Biochemist: The target is a VOC family protein from an unclassified Bradyrhizobium: MFINIDHVVIYVGDQRAALDFYVGTLGFELRHCSTGGILYWGYHLSVGLPGSSTTLQLALRPPGDDRRNAPVMLICAELSQTYQALLARGVQFHNHLVGGIEFVSFFDPDGNEFYLSDNNRSWIDDNALMRLKKGIPDGP

The starting design is a 67-residue minibinder: MSPERFRELLRLARELGRLTAQAVKEGDYDMMFHLFGRFYSSIEGASEEDQRALEAEFNAFEERFLQ

Predicted starting complex, target first:
């Protein structure tokens, strides 16, 4: 069975600008760089967070590809502190209301969306959460 | 391409790979992209097979010196 997520591809229009954003603004670390794309699309660039082996591969979008990435949830130690720090660095945030739960999100320069959380919680559905809170065992 | 020219390009690929690793270690990403560009310029016009071999050598040396 699966043992990890190795990476997620994030399509970008300008790898230099993307690296400036992910490393310079968001505080990711450069994990890999190579010219492996000389006969294909751009450079091989990967960024990651300290203490995590999962990376984001910052890949050039192929011509005519209009697929959108699903939002990615980033976990931070303290939501308010992280939010204010990113605001000071020029990140613009948006609020979403989904199922009565409010989220803050932002976009990278290419429109890829990220959500912030500070609690590492996994939400399955409202019924599963209610059962957890009331001590009712999960059933088939 | 002549064997002599190809060996010259191999030596350049290795040196550019090493310098790229140094730039990455120093956090000089402007230099990293510059050196990537210098590498691509140096192999412009080589056959696809030769470009892949030179690219493999560049990347191998970059990886070696990032350790």
């Amino acid at each position: 069975m699966f043992i990890n997520i190795d990476h997620v591809v994030i399509y970008v229009g300008d790898q230099r600008a993307a690296l400036d954003f992910y490393v310079g603004t968001l505080g990711f670390e450069l994990r890999h760089c190579s010219t492996g794309g000389i006969l294909y699309w751009g450079y091989h660039l990967s960024v990651g967070l300290p203490g995590s082996s999962t990376t984001l591969q910052l890949a050039l979008r192929p011509p005519g590809d209009d697929r959108r990435n699903a939002p990615v949830m980033l976990i931070c130690a303290e939501l308010s502190q992280t939010y204010q720090a990113l605001l000071a660095r020029g990140v613009q945030f948006h609020n979403h209301l989904v199922g009565g739960i409010e989220f803050v999100s932002f976009f990278d320069p290419d429109g890829n969306e990220f959500y912030l959380s500070d609690n590492n919680r996994s939400w399955i559905d409202d019924n599963a959460l209610m059962r957890l809170k009331k001590g009712i065992p999960d059933g088939p | 391409m002549s064997p002599e020219r190809f060996r010259e390009l191999l030596r350049l690929a290795r040196e550019l790979g090493r310098l790229t690793a140094q730039a990455v270690k120093e956090g000089d990403y402007d230099m990293m992209f510059h050196l990537f560009g210098r590498f691509y310029s140096s192999i412009e016009g080589a056959s696809e097979e030769d470009q892949r071999a030179l690219e493999a050598e560049f990347n191998a040396f970059e990886e070696r010196f990032l350790q």

What does the site look like?

Structural biologist: It spans the target's helical Gln15, Arg16, Leu19 and Val23, strand residues Leu30, Cys33, Ser34, Tyr43 and Leu45, and a loop from Thr35 to Leu39. The starting binder has no reliable placement on it. All structures and binding effects here are computed, not measured.

Biochemist: Does Glu55→Gln, in the binder's third helix, enhance affinity?

Structural biologist: No, predicted affinity is diminished. The swap removes a negative charge, but neither version docks convincingly, so contacts cannot explain the drop.

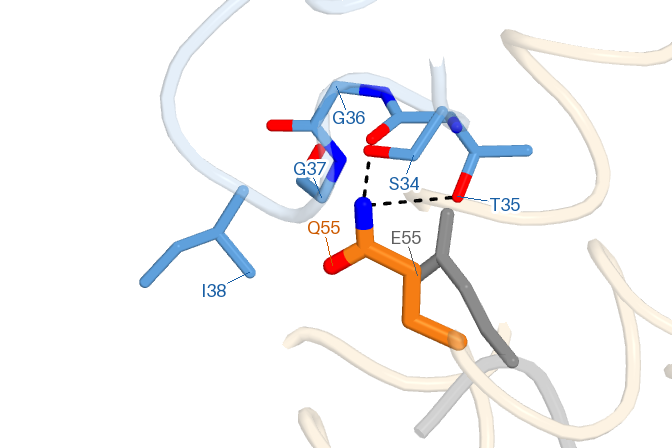
Glu55→Gln near target Ser34 to Ile38, with the old side chain gray, the new one orange and target residues blue. The close-ups each come from a single predicted structure, whose polar contacts are dashed; the text follows the consensus of the predictions, so the two can differ.

Biochemist: Is Arg52→Met + Glu55→Trp a stronger binder or a weaker one?

Structural biologist: A weaker one, by prediction. Two charges on the third helix become hydrophobic groups, and the placement stays uncertain.

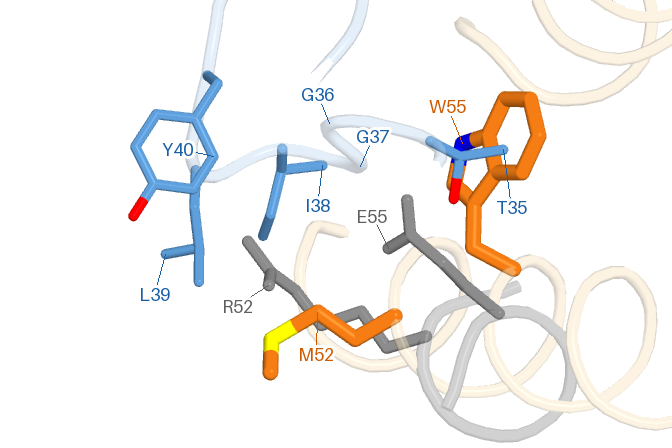
Arg52→Met + Glu55→Trp near target Thr35 to Tyr40.

Biochemist: Imagine Phe33→Tyr + Phe36→Tyr + Ile43→Leu + Arg52→Tyr. How does affinity compare?

Structural biologist: It is modelled as lower. The second helix gains two hydroxyls and a reshaped aliphatic side chain, the third gains a ring, and no dependable interface emerges.

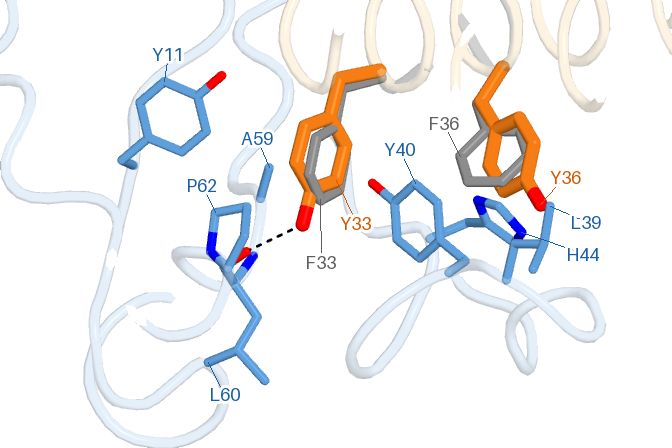
Phe33→Tyr + Phe36→Tyr near target Tyr11, Leu39, Tyr40 and His44, with the old binder overlaid on the new pose.

Biochemist: Could Phe33→His + Gln51→Leu + Glu55→Arg + Asn59→Val weaken the interaction?

Structural biologist: Yes, weakening is predicted. Position 33 turns more polar, 51 and 59 lose their amides, and 55 reverses charge. Without a trustworthy pose, I cannot separate their effects.

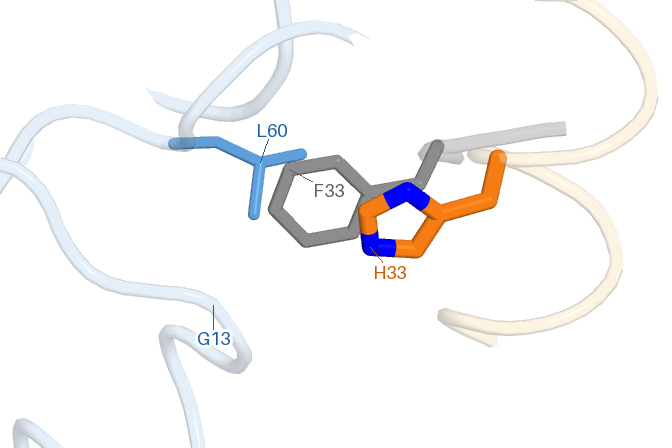
Phe33→His near target Gly13 and Leu60, with the old binder overlaid on the new pose.

Biochemist: Is Phe33→Val + Glu62→Lys a gain or a loss?

Structural biologist: A predicted loss. The second helix gives up a ring and a charge flips on the third, with docking still unresolved.

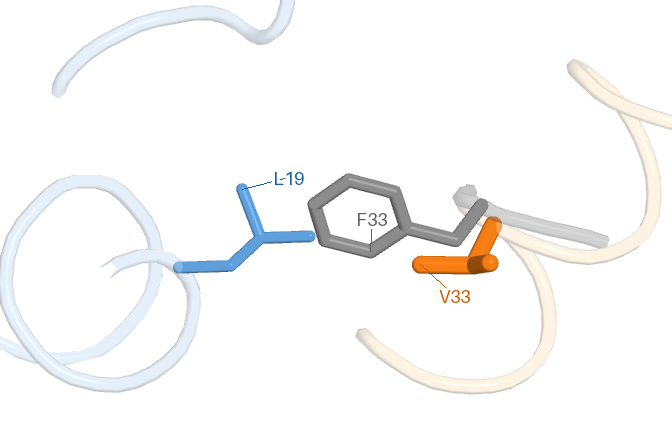
Phe33→Val near target Leu19, with the old binder overlaid on the new pose.

Biochemist: Would Glu55→Asn bind weaker or stronger?

Structural biologist: Weaker, the prediction suggests. Like glutamine, this shorter neutral amide leaves the binder without a defined position.

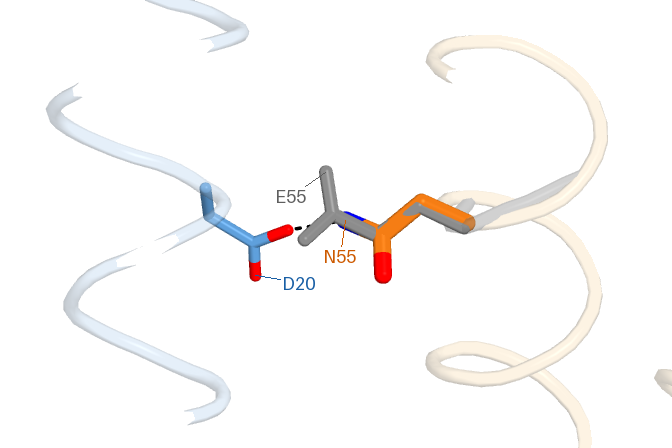
Glu55→Asn near target Asp20, with the old binder overlaid on the new pose.

Biochemist: Does Phe39→Leu enhance affinity?

Structural biologist: No, computed affinity is comparable. This second-helix position stays hydrophobic, and neither residue has contacts I can trust.

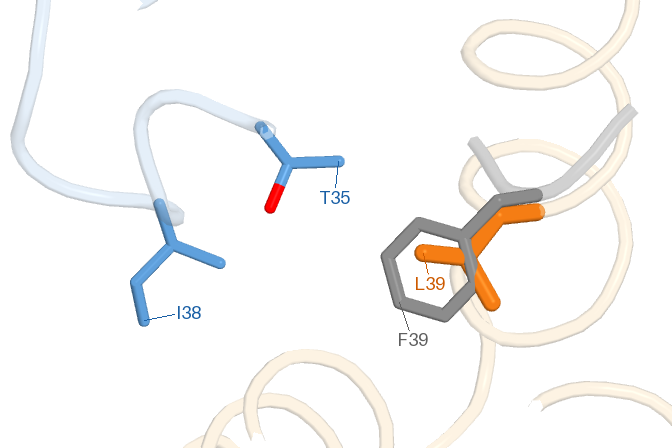
Phe39→Leu near target Thr35 and Ile38.

Biochemist: Which describes Tyr29→Asn + Phe36→His + Glu48→Asp + Glu62→Lys, stronger or weaker?

Structural biologist: Weaker, as modelled. Two second-helix aromatics become smaller and more polar, while the third helix has one acid shortened and another made basic. The pose remains too uncertain to say why it suffers.

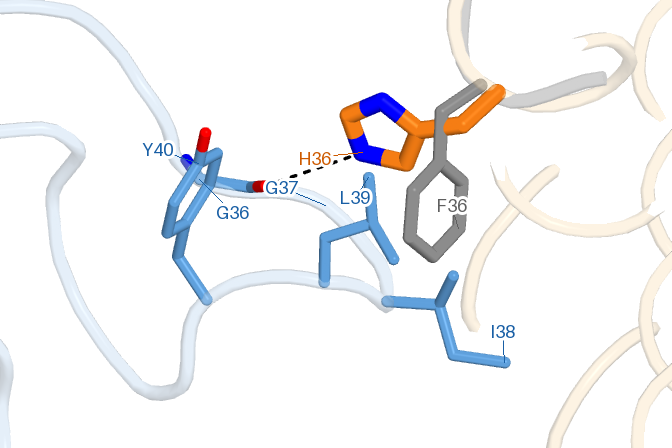
Phe36→His near target Gly36 to Tyr40, with the old binder overlaid on the new pose.

Biochemist: Suppose the only difference is Met32→Leu. How does affinity compare?

Structural biologist: Expect lower affinity. A flexible second-helix side chain becomes branched, but no reliable contacts account for the result. The starting design is still the parent sequence.

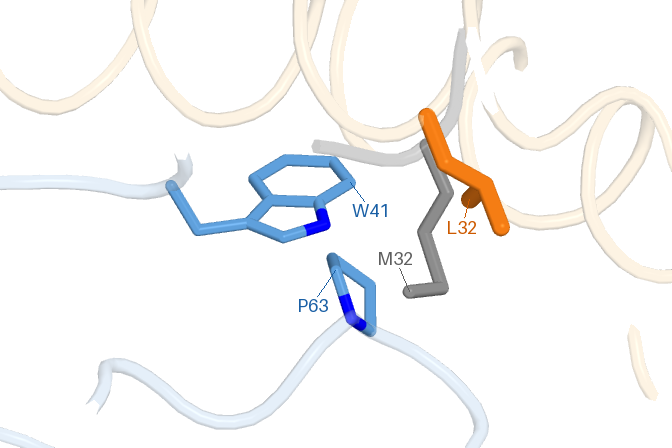
Met32→Leu near target Trp41 and Pro63, with the old binder overlaid on the new pose.

Biochemist: Could Tyr40→Gln + Glu55→Asp weaken the interaction?

Structural biologist: Unlikely; it is predicted to strengthen it greatly, and a confident pose appears. Gln40, on the binder's second helix, hydrogen-bonds to target Tyr43, while Asp55 hydrogen-bonds to target Thr35. A slimmer amide and a shorter acid may fit these hydroxyl-bearing partners better, though neither swap earns the credit alone. Both enter the parent sequence.

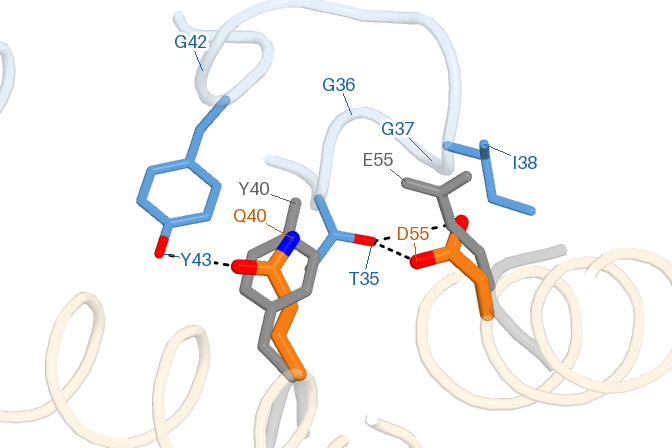
Tyr40→Gln + Glu55→Asp with target Thr35, Ile38 and Tyr43.

Biochemist: Is Tyr29→Leu + Phe36→Tyr + Asn59→Gln + Glu62→Asp a gain or a loss?

Structural biologist: A large predicted loss, and the defined pose disappears. In the parent sequence, Tyr29 rests against target Leu19 and Leu30, and Phe36 covers Cys33, Ser34, Thr35 and Tyr43. Binder Asn59 touches Ser34 and hydrogen-bonds to Thr35's side chain and backbone, while Glu62 meets Cys33. Even modest changes in size could spoil that fit, but any of the four might be responsible.

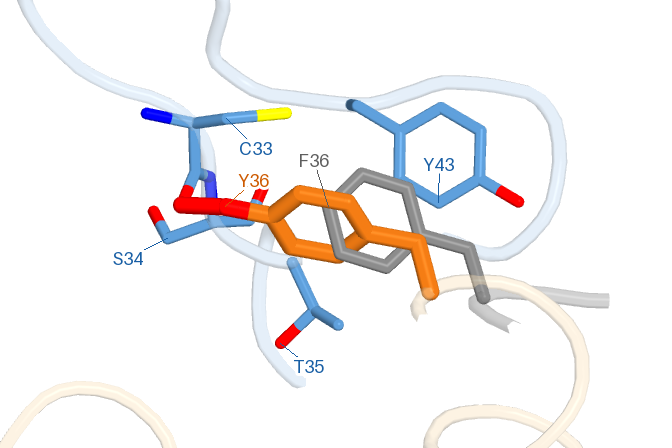
Phe36→Tyr with target Cys33, Ser34, Thr35 and Tyr43.

Biochemist: Would Phe33→Gln + Asp55→Leu bind weaker or stronger?

Structural biologist: Much weaker, by prediction, with no settled placement. The parent's Phe33 nestles among target Gln15, Arg16, Leu19, Tyr43 and Leu45. Glutamine offers less nonpolar surface there, and leucine cannot make Asp55's hydrogen bond to target Thr35. Either could matter.

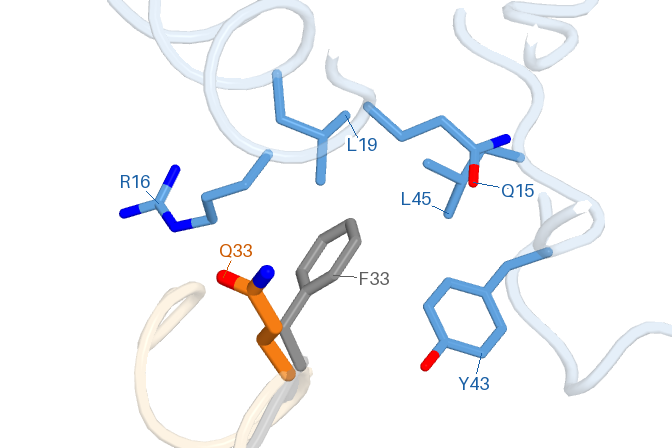
Phe33→Gln with target Gln15, Arg16, Leu19, Tyr43 and Leu45, the variant overlaid on the earlier pose.

Biochemist: Does Glu62→Leu enhance affinity?

Structural biologist: Yes, predicted affinity is enhanced. Both side chains lie against target Cys33, so the partner is unchanged. Leucine probably suits that fairly nonpolar cysteine better than a carboxylate, which is costly to shield from water. Leu62 joins the parent sequence.

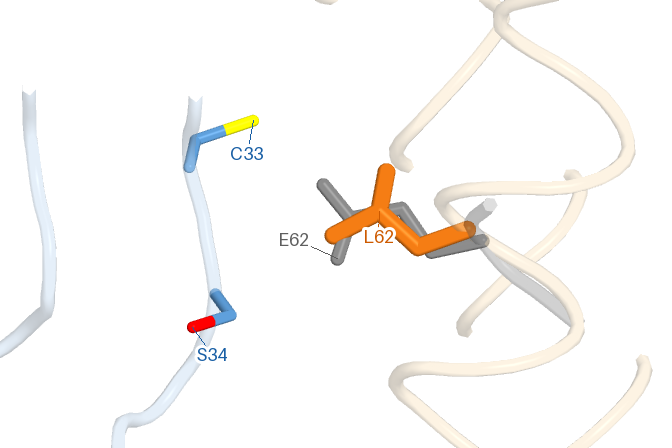
Glu62→Leu with target Cys33 and Ser34.

Biochemist: Is Met32→Pro + Asp55→Glu + Asn59→Ser + Leu62→Arg a stronger binder or a weaker one?

Structural biologist: A far weaker one, as computed, and its docking becomes unreliable. The parent's Met32 and Leu62 both touch target Cys33; proline may distort the second helix, and arginine brings back a charge. Asp55 hydrogen-bonds to target Thr35 and the Gly37 backbone, and Asn59 also holds Thr35. Changing their lengths could break those bonds, but no single cause is isolated.

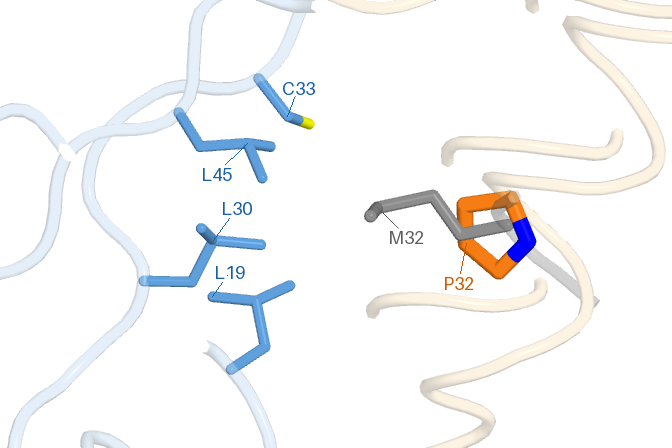
Met32→Pro with target Leu19, Leu30, Cys33 and Leu45, the variant overlaid on the earlier pose.

Biochemist: Imagine just Arg52→Ala. How does affinity compare?

Structural biologist: It is predicted to be roughly unchanged. Arg52 leans on target Ile38, whereas alanine makes no consistent contact, and binder Gln40 also loses its packing against target Tyr43. Those contacts appear dispensable here. The parent sequence keeps arginine.

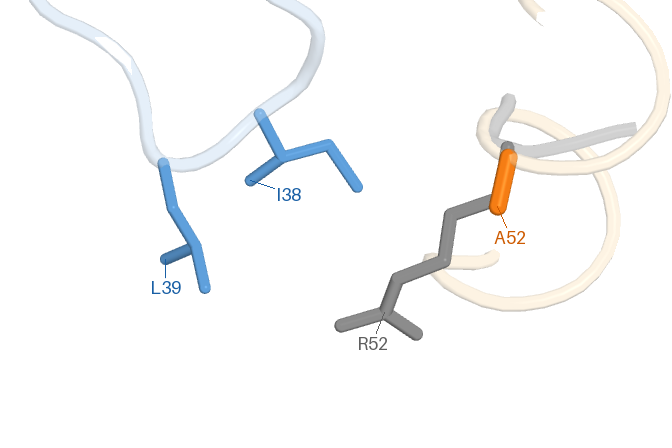
Arg52→Ala near target Ile38 and Leu39.

Biochemist: Could Asp30→Glu + His34→Asn + Gly37→Asp + Glu48→Val weaken the interaction?

Structural biologist: Unlikely; the modelled interaction strengthens. Binder Asp30's salt bridge to target Arg16 disappears, and Glu30 finds no lasting partner. However, Asn34 hydrogen-bonds to Arg16, where histidine had no stable contact. Binder Gly37 only grazed target Tyr43, whereas Asp37 forms a salt bridge with Arg16 and hydrogen-bonds to Tyr43, including through backbone.

Val48 keeps glutamate's contact with target Ile38, now with a hydrophobic side chain, and Asp55 gains packing against target Gly37 and Ile38. The richer polar network plausibly helps, but the credit is shared. All four swaps enter the parent sequence.

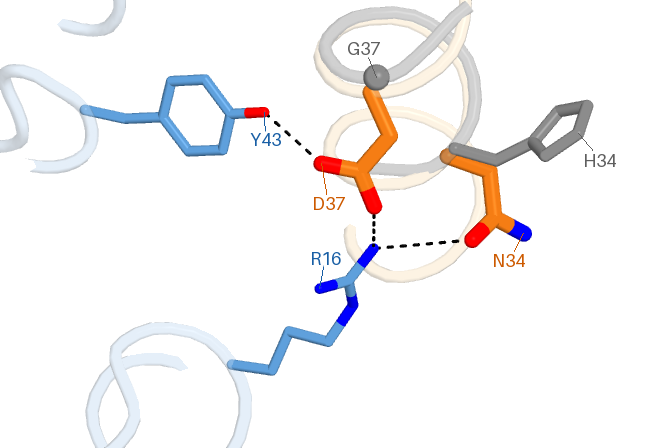
His34→Asn + Gly37→Asp with target Arg16 and Tyr43.

Biochemist: In this background, is Arg52→Ala a gain or a loss?

Structural biologist: Neither; the prediction is a wash. Alanine just brushes target Ile38, which arginine lies against. Binder Val48, Gln51 and Asp55 also contact that residue in the parent, perhaps making arginine redundant. The swap is not kept.

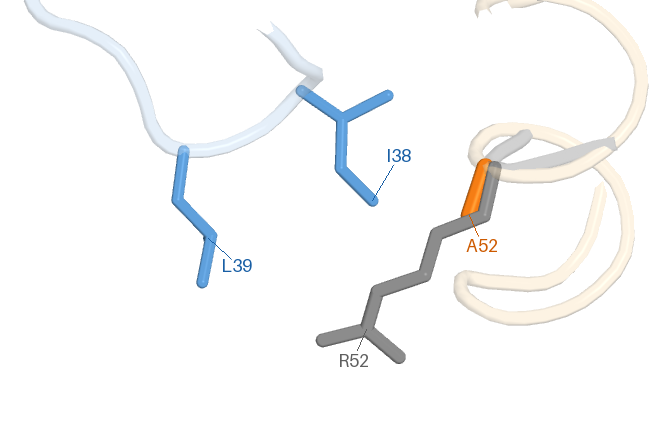
Arg52→Ala beside target Ile38 and Leu39.

Biochemist: Which design is best overall?

Structural biologist: The one carrying Asp30→Glu + His34→Asn + Gly37→Asp + Tyr40→Gln + Glu48→Val + Glu55→Asp + Glu62→Leu. It has a confident interface and is predicted to bind far better than the start.

Its sequence is: MSPERFRELLRLARELGRLTAQAVKEGDYEMMFNLFDRFQSSIEGASVEDQRALDAEFNAFLERFLQ

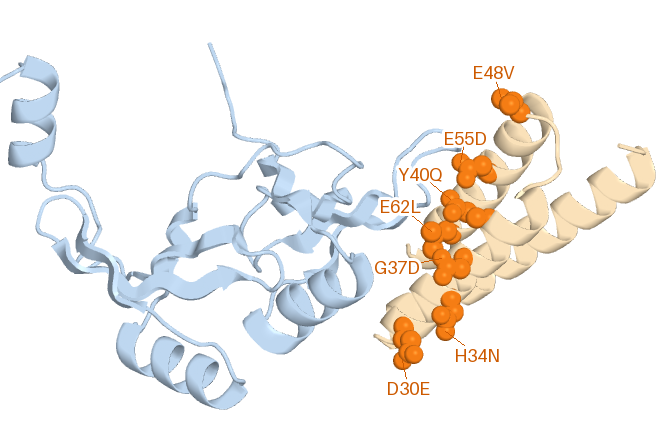
The final complex, with the target pale blue, the binder pale orange and side chains that differ from the start as orange spheres.

Biochemist: So what does this target want from a binder?

Structural biologist: The predictions favor hydrophobic packing alongside short polar side chains. Binder Val24, Tyr29 and Phe33 cover the patch around target Leu19, Val23, Leu30 and Leu45, while Met32, Phe36 and Leu62 surround target Cys33. Leucine over glutamate at 62 is the one improvement traced to a single swap.

Target Arg16 and Tyr43 are well served by an acid at binder position 37 and amides at 34 and 40. The target's Thr35 loop pairs with binder Asp55 and Asn59, supported by packing from Phe58 and Val48. Position 52 tolerates alanine.

The predictions argue against charge at 62, proline in the second helix, replacing the aromatics at 29, 33 and 36, and altering Asp55 or Asn59. Most of those warnings come from combined swaps, so they are less certain for any single position.